# Designing a nanobody against a cold shock domain

The target is a cold shock domain-containing protein from Actinomycetes.

Target sequence: MTRGIVKFWKAEKGWGAISSAALPPGRDAFGHVSEVVATGYRTLEEGDEVEFDLVEQKQDSFDYVALDIRKL

Starting nanobody, numbered sequentially: QVQLVETGGGLVQAGGSLRLSCATSGFTSGFIFAGWYRQAPGKERELVASITELGYIDYADSVKGRFTISRDNAKNTISLEMNSLKPDDTAVYYCNIDLASDYLADNWGQGTQVTVSS

Here is the predicted structure of the unmutated complex.
């Protein structure tokens, strides 16, 4: 599990970026609401501390994806 | 300059089909998020369907099973196939994108009217 901080979250669109010391400088992980593990309302906010599974998956925009995202 | 142009709207009878297309230009980065929104008179604009760069797809409950969003990266288009249309689907439909180069910029088309008659 990797730890990070939600850099921003677009709640109505269901996506955002997560920063982490585990990533190269200036790189963030893409997060989608469908990957958020919650017992209630699925959402995140800028500044939330999270744990997630980090996967490298090269795309045009992001090289990293956060899976099974858990708000701490 | 980022440009989004919606086409494919029109008048159709209930039960009919339309295919909306959003032509995109004016940028070199990829889409992170692309969505179709709609706004009926007197209502707030609502997200109807979305697709992300990684292929995450989401639909509003009111359109699930009837609408299909798709992305053609080679043609830089985002499409919305609408089947089994209902009068309640009558609205102006807008496409919206979030770009990798500027996550915070809001990029909207001018919209295309869809009118579904009973």
């Amino acid at each position: 599990m990797t730890r990070g901080i939600v850099k921003f979250w677009k709640a109505e669109k269901g996506w955002g970026a997560i920063s982490s010391a585990a990533l190269p400088p200036g790189r963030d992980a893409f997060g989608h609401v469908s990957e958020v593990v919650a017992t209630g309302y699925r959402t995140l906010e800028e500044g939330d501390e999270v744990e997630f599974d980090l996967v490298e998956q090269k795309q045009d925009s992001f090289d990293y994806v956060a899976l099974d995202i858990r708000k701490l | 300059q980022v440009q989004l142009v919606e086409t494919g709207g029109g008048l159709v009878q209930a039960g009919g089909s339309l295919r909306l297309s959003c032509a995109t230009s004016g940028f070199t980065s990829g889409f992170i998020f692309a969505g179709w929104y709609r706004q009926a008179p007197g209502k707030e604009r609502e997200l109807v369907a979305s697709i992300t760069e990684l292929g995450y797809i989401d639909y509003a409950d009111s359109v699930k099973g009837r609408f299909t969003i798709s992305r053609d990266n080679a043609k830089n288009t985002i499409s919305l196939e609408m089947n089994s249309l209902k009068p309640d689907d009558t609205a102006v439909y807008y496409c919206n994108i979030d770009l990798a180069s500027d996550y915070l910029a809001d990029n909207w088309g001018q919209g295309t009217q869809v009118t579904v008659s009973s």

All structures and outcomes here are computed predictions, so real binding may differ.

## Design 1

Problem: What does L54F, in the binder's CDR2, do to the starting design?

Solution: Predicted affinity rises, and this becomes the reference. Leucine lies against target F30, Q57, Q59 and V65; phenylalanine keeps these and reaches F62, plausibly filling the aromatic patch better. Binder E53 also shifts a hydrogen bond from the backbone of target D60 to that of F62, leaving D60's like charge behind.

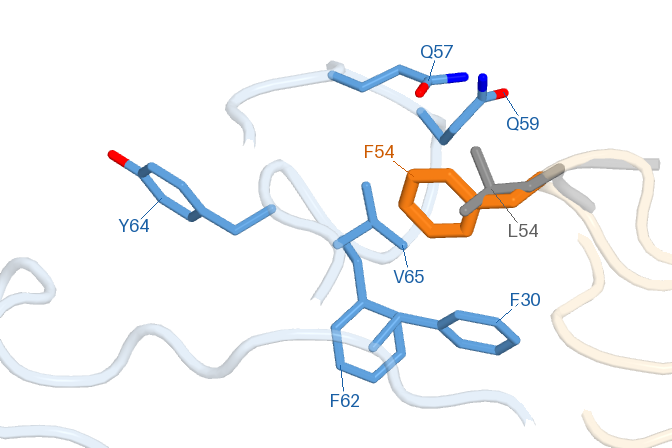
L54F near target F30, Q59, F62 and V65, with the old side chain gray, the new one orange and target residues blue. The close-ups each come from a single predicted structure, whose polar contacts are dashed; only those that persist from model to model count as bonds in the text.

## Design 2

Problem: How does F33Y in CDR1 compare with the reference?

Solution: Predicted affinity holds steady, so F33 stays. Either ring rests against target K13 and W15, and the added hydroxyl finds no new partner.

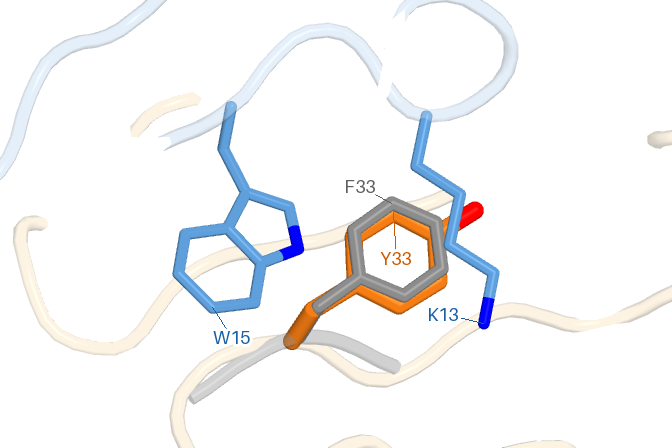
F33Y beside target K13 and W15.

## Design 3

Problem: What follows from I32V in CDR1?

Solution: Predicted affinity rises, and V32 joins the reference. Valine keeps isoleucine's contacts with target W15, F30 and F62 but no longer touches S61. The shorter branch may sit more comfortably among these rings, though the contacts alone do not explain the gain.

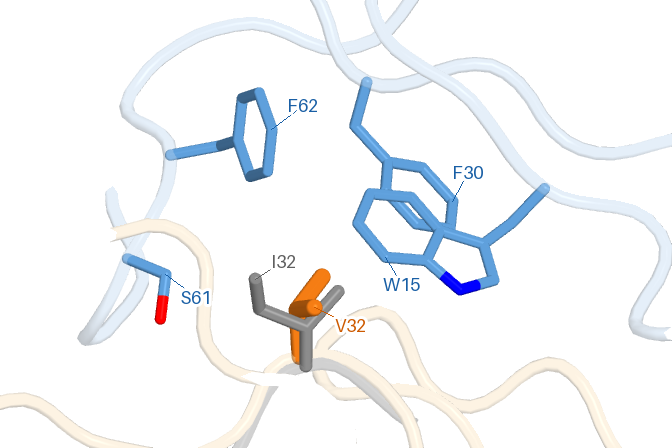
I32V with target W15, F30, S61 and F62.

## Design 4

Problem: What is the effect of D98T in CDR3?

Solution: Predicted affinity falls sharply, so D98 stays. Aspartate forms salt bridges with target K10 and K13 and a hydrogen bond with W15. Threonine manages only a hydrogen bond to K13 and contact with W15. Binder D106 picks up a salt bridge to K13, but apparently cannot replace a charge placed to serve both lysines.

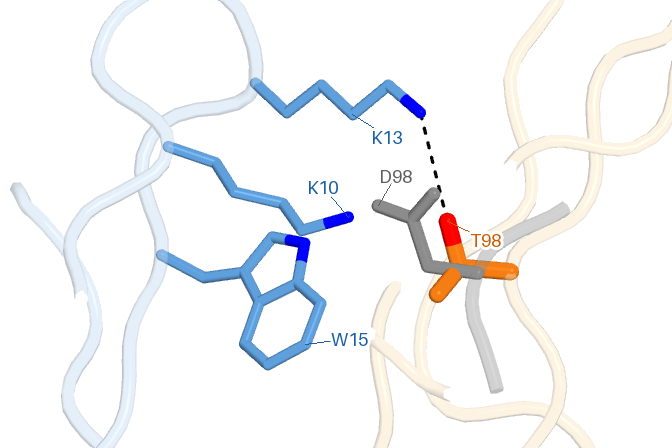
D98T with target K10, K13 and W15.

## Design 5

Problem: With V32 in place, what does F54L do in CDR2?

Solution: The reversal brings a steep fall in predicted affinity and is dropped. Leucine loses target Q57 and F62, while binder E53 moves back toward the negative D60. This mirrors Design 1, suggesting that the ring both fills space and helps position its neighbour.

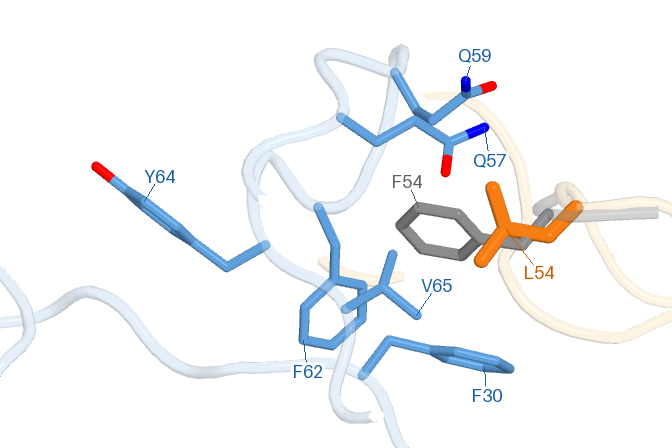
F54L near target F30, Q57, Q59 and F62.

## Design 6

Problem: How does the pair E53Y/D106Y, in CDR2 and CDR3, fare?

Solution: Predicted affinity falls, and neither mutation is kept. Glutamate hydrogen-bonds to the side chain of target S61 and the backbone of S61 and F62, whereas tyrosine only grazes S61. Position 106 has no lasting target contact either way. Binder N96 also loses its hydrogen bond to target K13, and binder D98 its packing against K10. The two mutations' effects cannot be separated here.

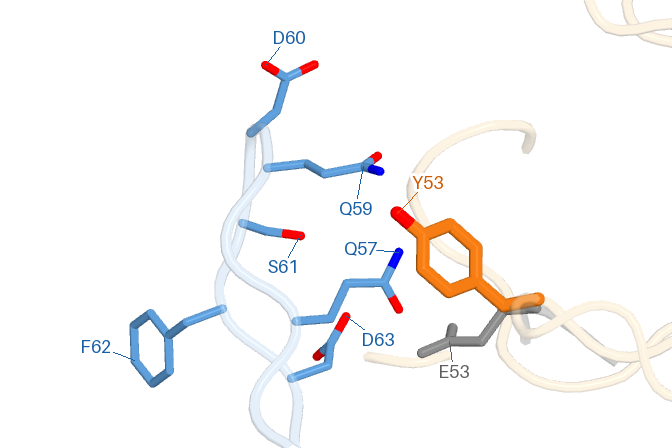
E53Y beside target Q59, S61 and F62.

## Design 7

Problem: What happens with F54N in CDR2?

Solution: Predicted affinity falls, leaving F54 in place. Asparagine still meets target F30 and Q59 but loses Q57, F62 and V65. A small amide probably covers this largely nonpolar patch less well than the ring.

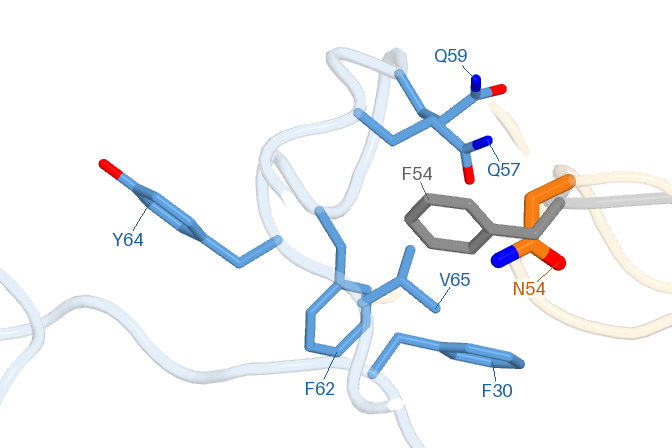
F54N near target F30, Q59, F62 and V65.

## Design 8

Problem: What does E53L in CDR2 change?

Solution: Predicted affinity falls, so E53 remains. Leucine touches target Q59, D60 and F62, and the backbone of binder F54 gains a hydrogen bond to Q59. That seems too little to repay the loss of glutamate's hydrogen bonds to target S61 and F62.

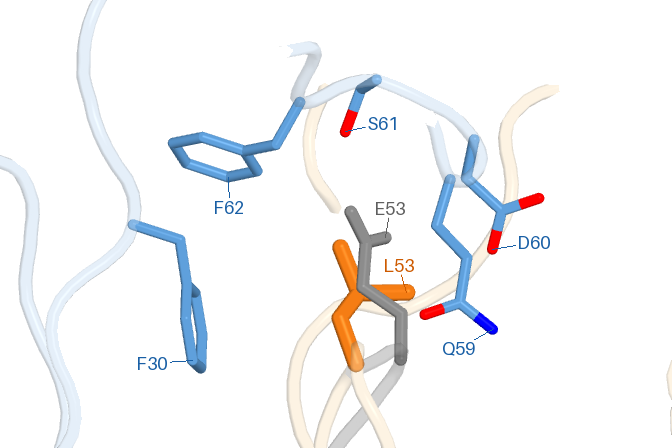
E53L with target Q59, D60, S61 and F62.

## Design 9

Problem: How does G30P in CDR1 affect the reference?

Solution: Predicted affinity falls, and glycine is retained. Its backbone hydrogen bond to target S61 gives way to proline's contact with D60. Proline lacks an amide hydrogen and restricts the backbone, either of which could cost that bond.

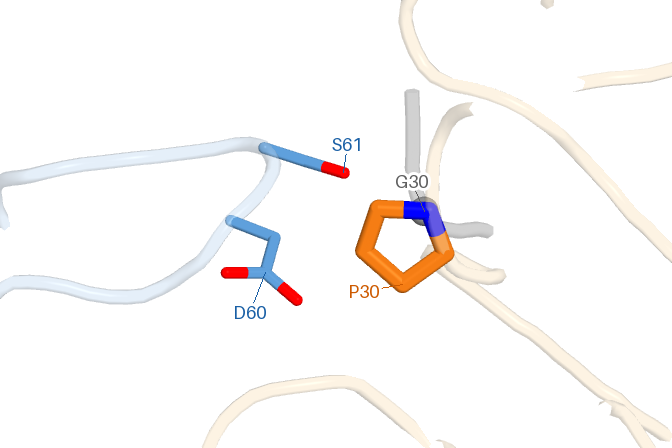
G30P beside target D60 and S61.

## Design 10

Problem: What comes of Y103M in CDR3?

Solution: Predicted affinity is essentially unchanged, so the reference keeps Y103. Like tyrosine, methionine lies against target F8 and W15 and hydrogen-bonds to K10 through its backbone; it also reaches F62. A flexible nonpolar chain appears to serve as well as the ring.

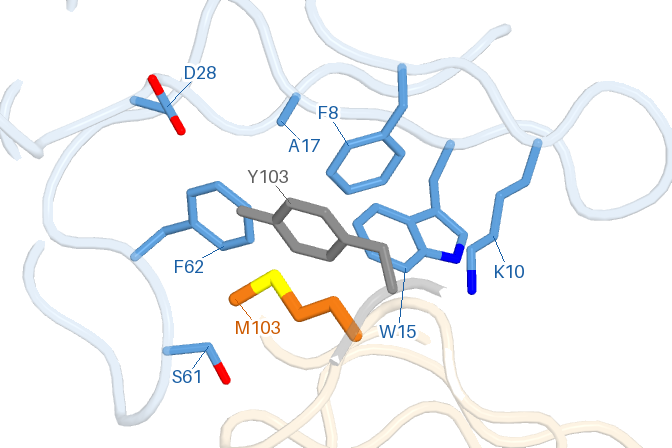
Y103M with target F8, K10, W15 and F62.

## Design 11

Problem: What do the CDR1 mutations S29H/F33Y do together?

Solution: Predicted affinity rises, and both enter the reference. Histidine brushes target D60, where serine had no stable contact, and Y33 meets target K13 and W15 just as phenylalanine did. F33Y alone was neutral in Design 2, but that preceded I32V and S29H is never tested alone, so the credit is uncertain. The contacts offer little explanation.

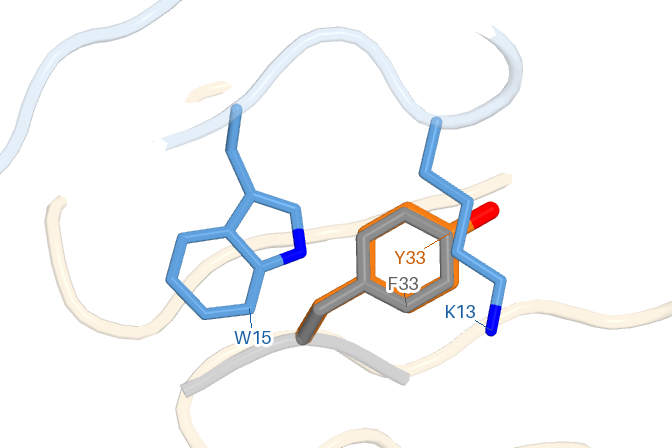
F33Y next to target K13 and W15.

## Design 12

Problem: How does Y56I in CDR2 compare?

Solution: Predicted affinity falls, so Y56 stays. Tyrosine lies against target F30, H32 and E35 and hydrogen-bonds to E35. Isoleucine keeps only H32, apparently lacking both the reach and the polar tip.

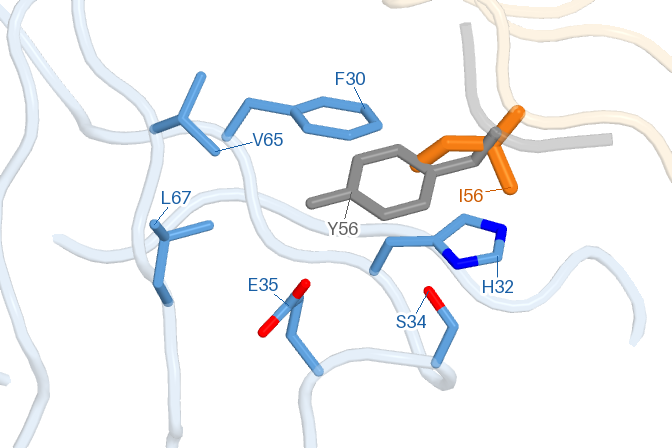
Y56I near target F30, H32 and E35.

## Design 13

Problem: What does Y56M do at the same position?

Solution: Predicted affinity falls, and the reference stands. Methionine touches target F30 and H32 but loses E35, while binder E53 gains a hydrogen bond to the backbone of target D60. Both replacements so far give up E35, suggesting that tyrosine's hydroxyl matters.

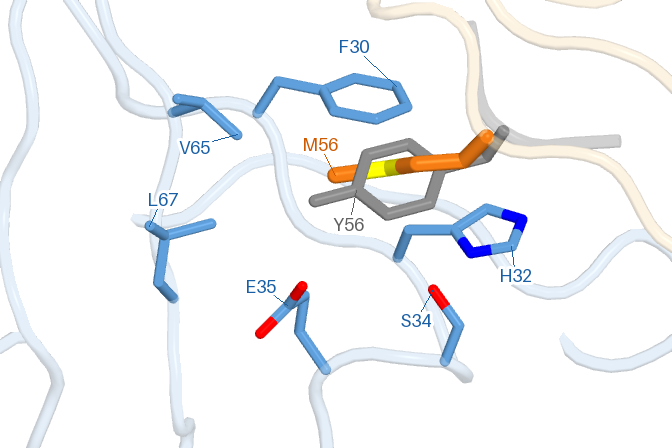
Y56M near target F30, H32 and E35.

## Design 14

Problem: What is the result of E53Y alone in CDR2?

Solution: A large fall in predicted affinity rules it out. Tyrosine rests against target Q59 and hydrogen-bonds to it, and binder A100 gains contact with target S61, but glutamate's bonds to S61 and F62 vanish. As in Designs 6 and 8, this target loop seems to favor the carboxylate's network.

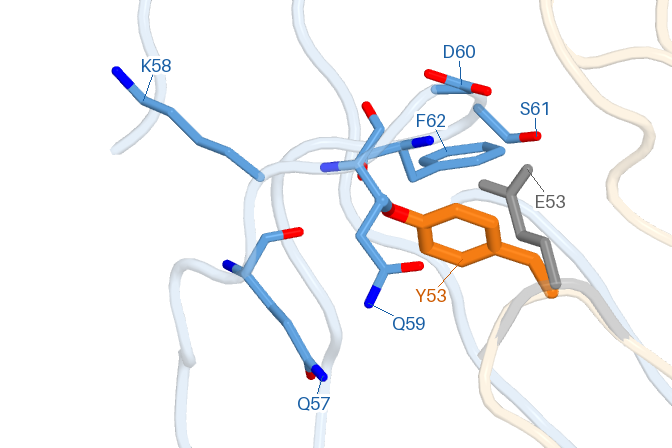
E53Y with target Q59, S61 and F62.

## Design 15

Problem: How does F31V/F54G, spanning CDR1 and CDR2, fare?

Solution: Predicted affinity falls, and both mutations are discarded. Position 31 only skims target S61 before and after. Glycine at 54 gives up all the ring's packing for a backbone hydrogen bond to target Q59. That loss is the likelier cause, though neither mutation is tested alone.

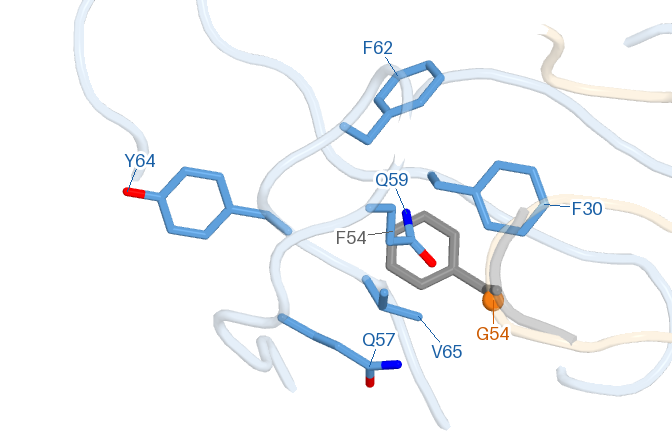
F54G near target F30, Q59, F62 and V65.

## Design 16

Problem: What does V32W do in CDR1?

Solution: Predicted affinity falls heavily, so valine remains. Tryptophan keeps target W15 and F30 but trades F62 for D28. Binder E53 loses its hydrogen bonds to target S61 and its contact with Q59, and approaches the negative D63, while binder Y103 picks up target K7 and A17. The bulky ring probably forces the interface to shift.

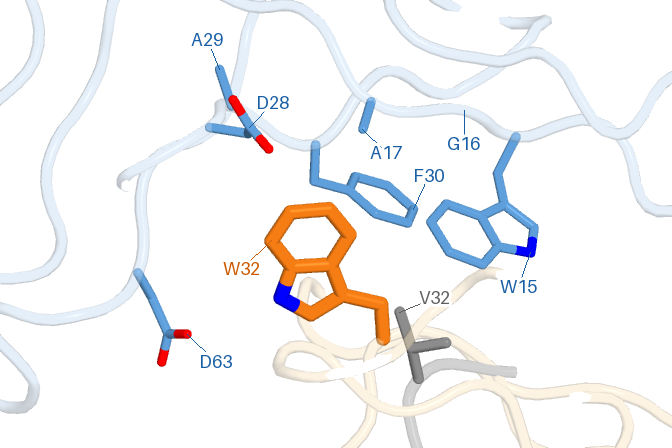
V32W with target W15, D28 and F30.

## Design 17

Problem: What follows from Y56L/D98Y, in CDR2 and CDR3?

Solution: Predicted affinity falls sharply, and the reference is unchanged. Leucine keeps only target H32. Y98 still lies against target K10, K13 and W15, but without the salt bridges or hydrogen bond, and binder Y103 loses its backbone bond to K10. New contacts elsewhere, including binder Y37 with target K13, do not compensate. Other replacements at each position also fared badly, so both mutations may contribute.

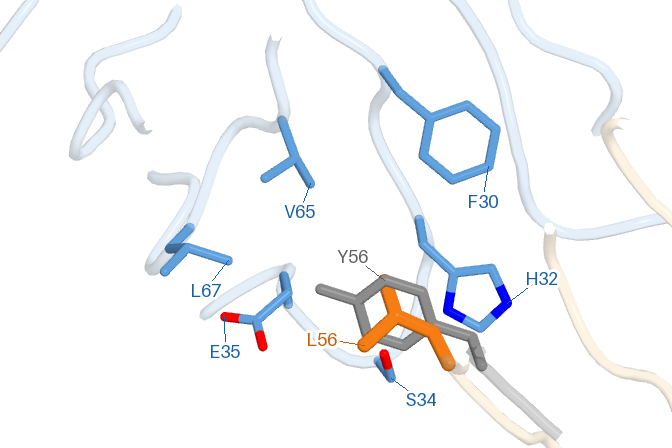
Y56L near target F30, H32 and E35.

## What this target wants

The best overall is Design 11, carrying S29H/I32V/F33Y/L54F. Its predicted affinity is far above the starting design's, and its interface is modelled with confidence.

Final sequence: QVQLVETGGGLVQAGGSLRLSCATSGFTHGFVYAGWYRQAPGKERELVASITEFGYIDYADSVKGRFTISRDNAKNTISLEMNSLKPDDTAVYYCNIDLASDYLADNWGQGTQVTVSS

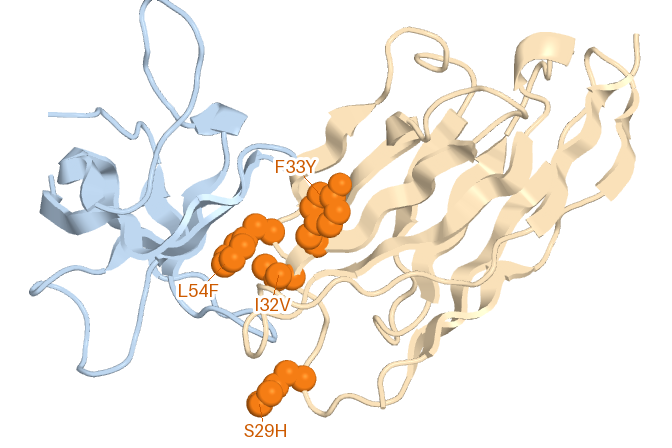
The final complex, with the target pale blue, the binder pale orange and side chains that differ from the start as orange spheres.

The predictions favor nonpolar side chains fitted to the target's exposed aromatic face: a compact valine at binder position 32 against W15, F30 and F62, and phenylalanine at 54 spanning F30, F62 and V65.

Around this core they favor specific polar partners. Binder D98 pairs with target K10 and K13, binder E53 and the G30 backbone hold the target's S61 loop, and binder Y56 reaches target E35. There is more latitude at binder position 33 (phenylalanine or tyrosine) and 103 (tyrosine or methionine), while H29 is supported only together with Y33.

The predictions argue against tryptophan at 32, proline at 30, smaller side chains at 54, aliphatic ones at 56, and giving up the carboxylate at 53 or 98, even when new contacts appear in exchange.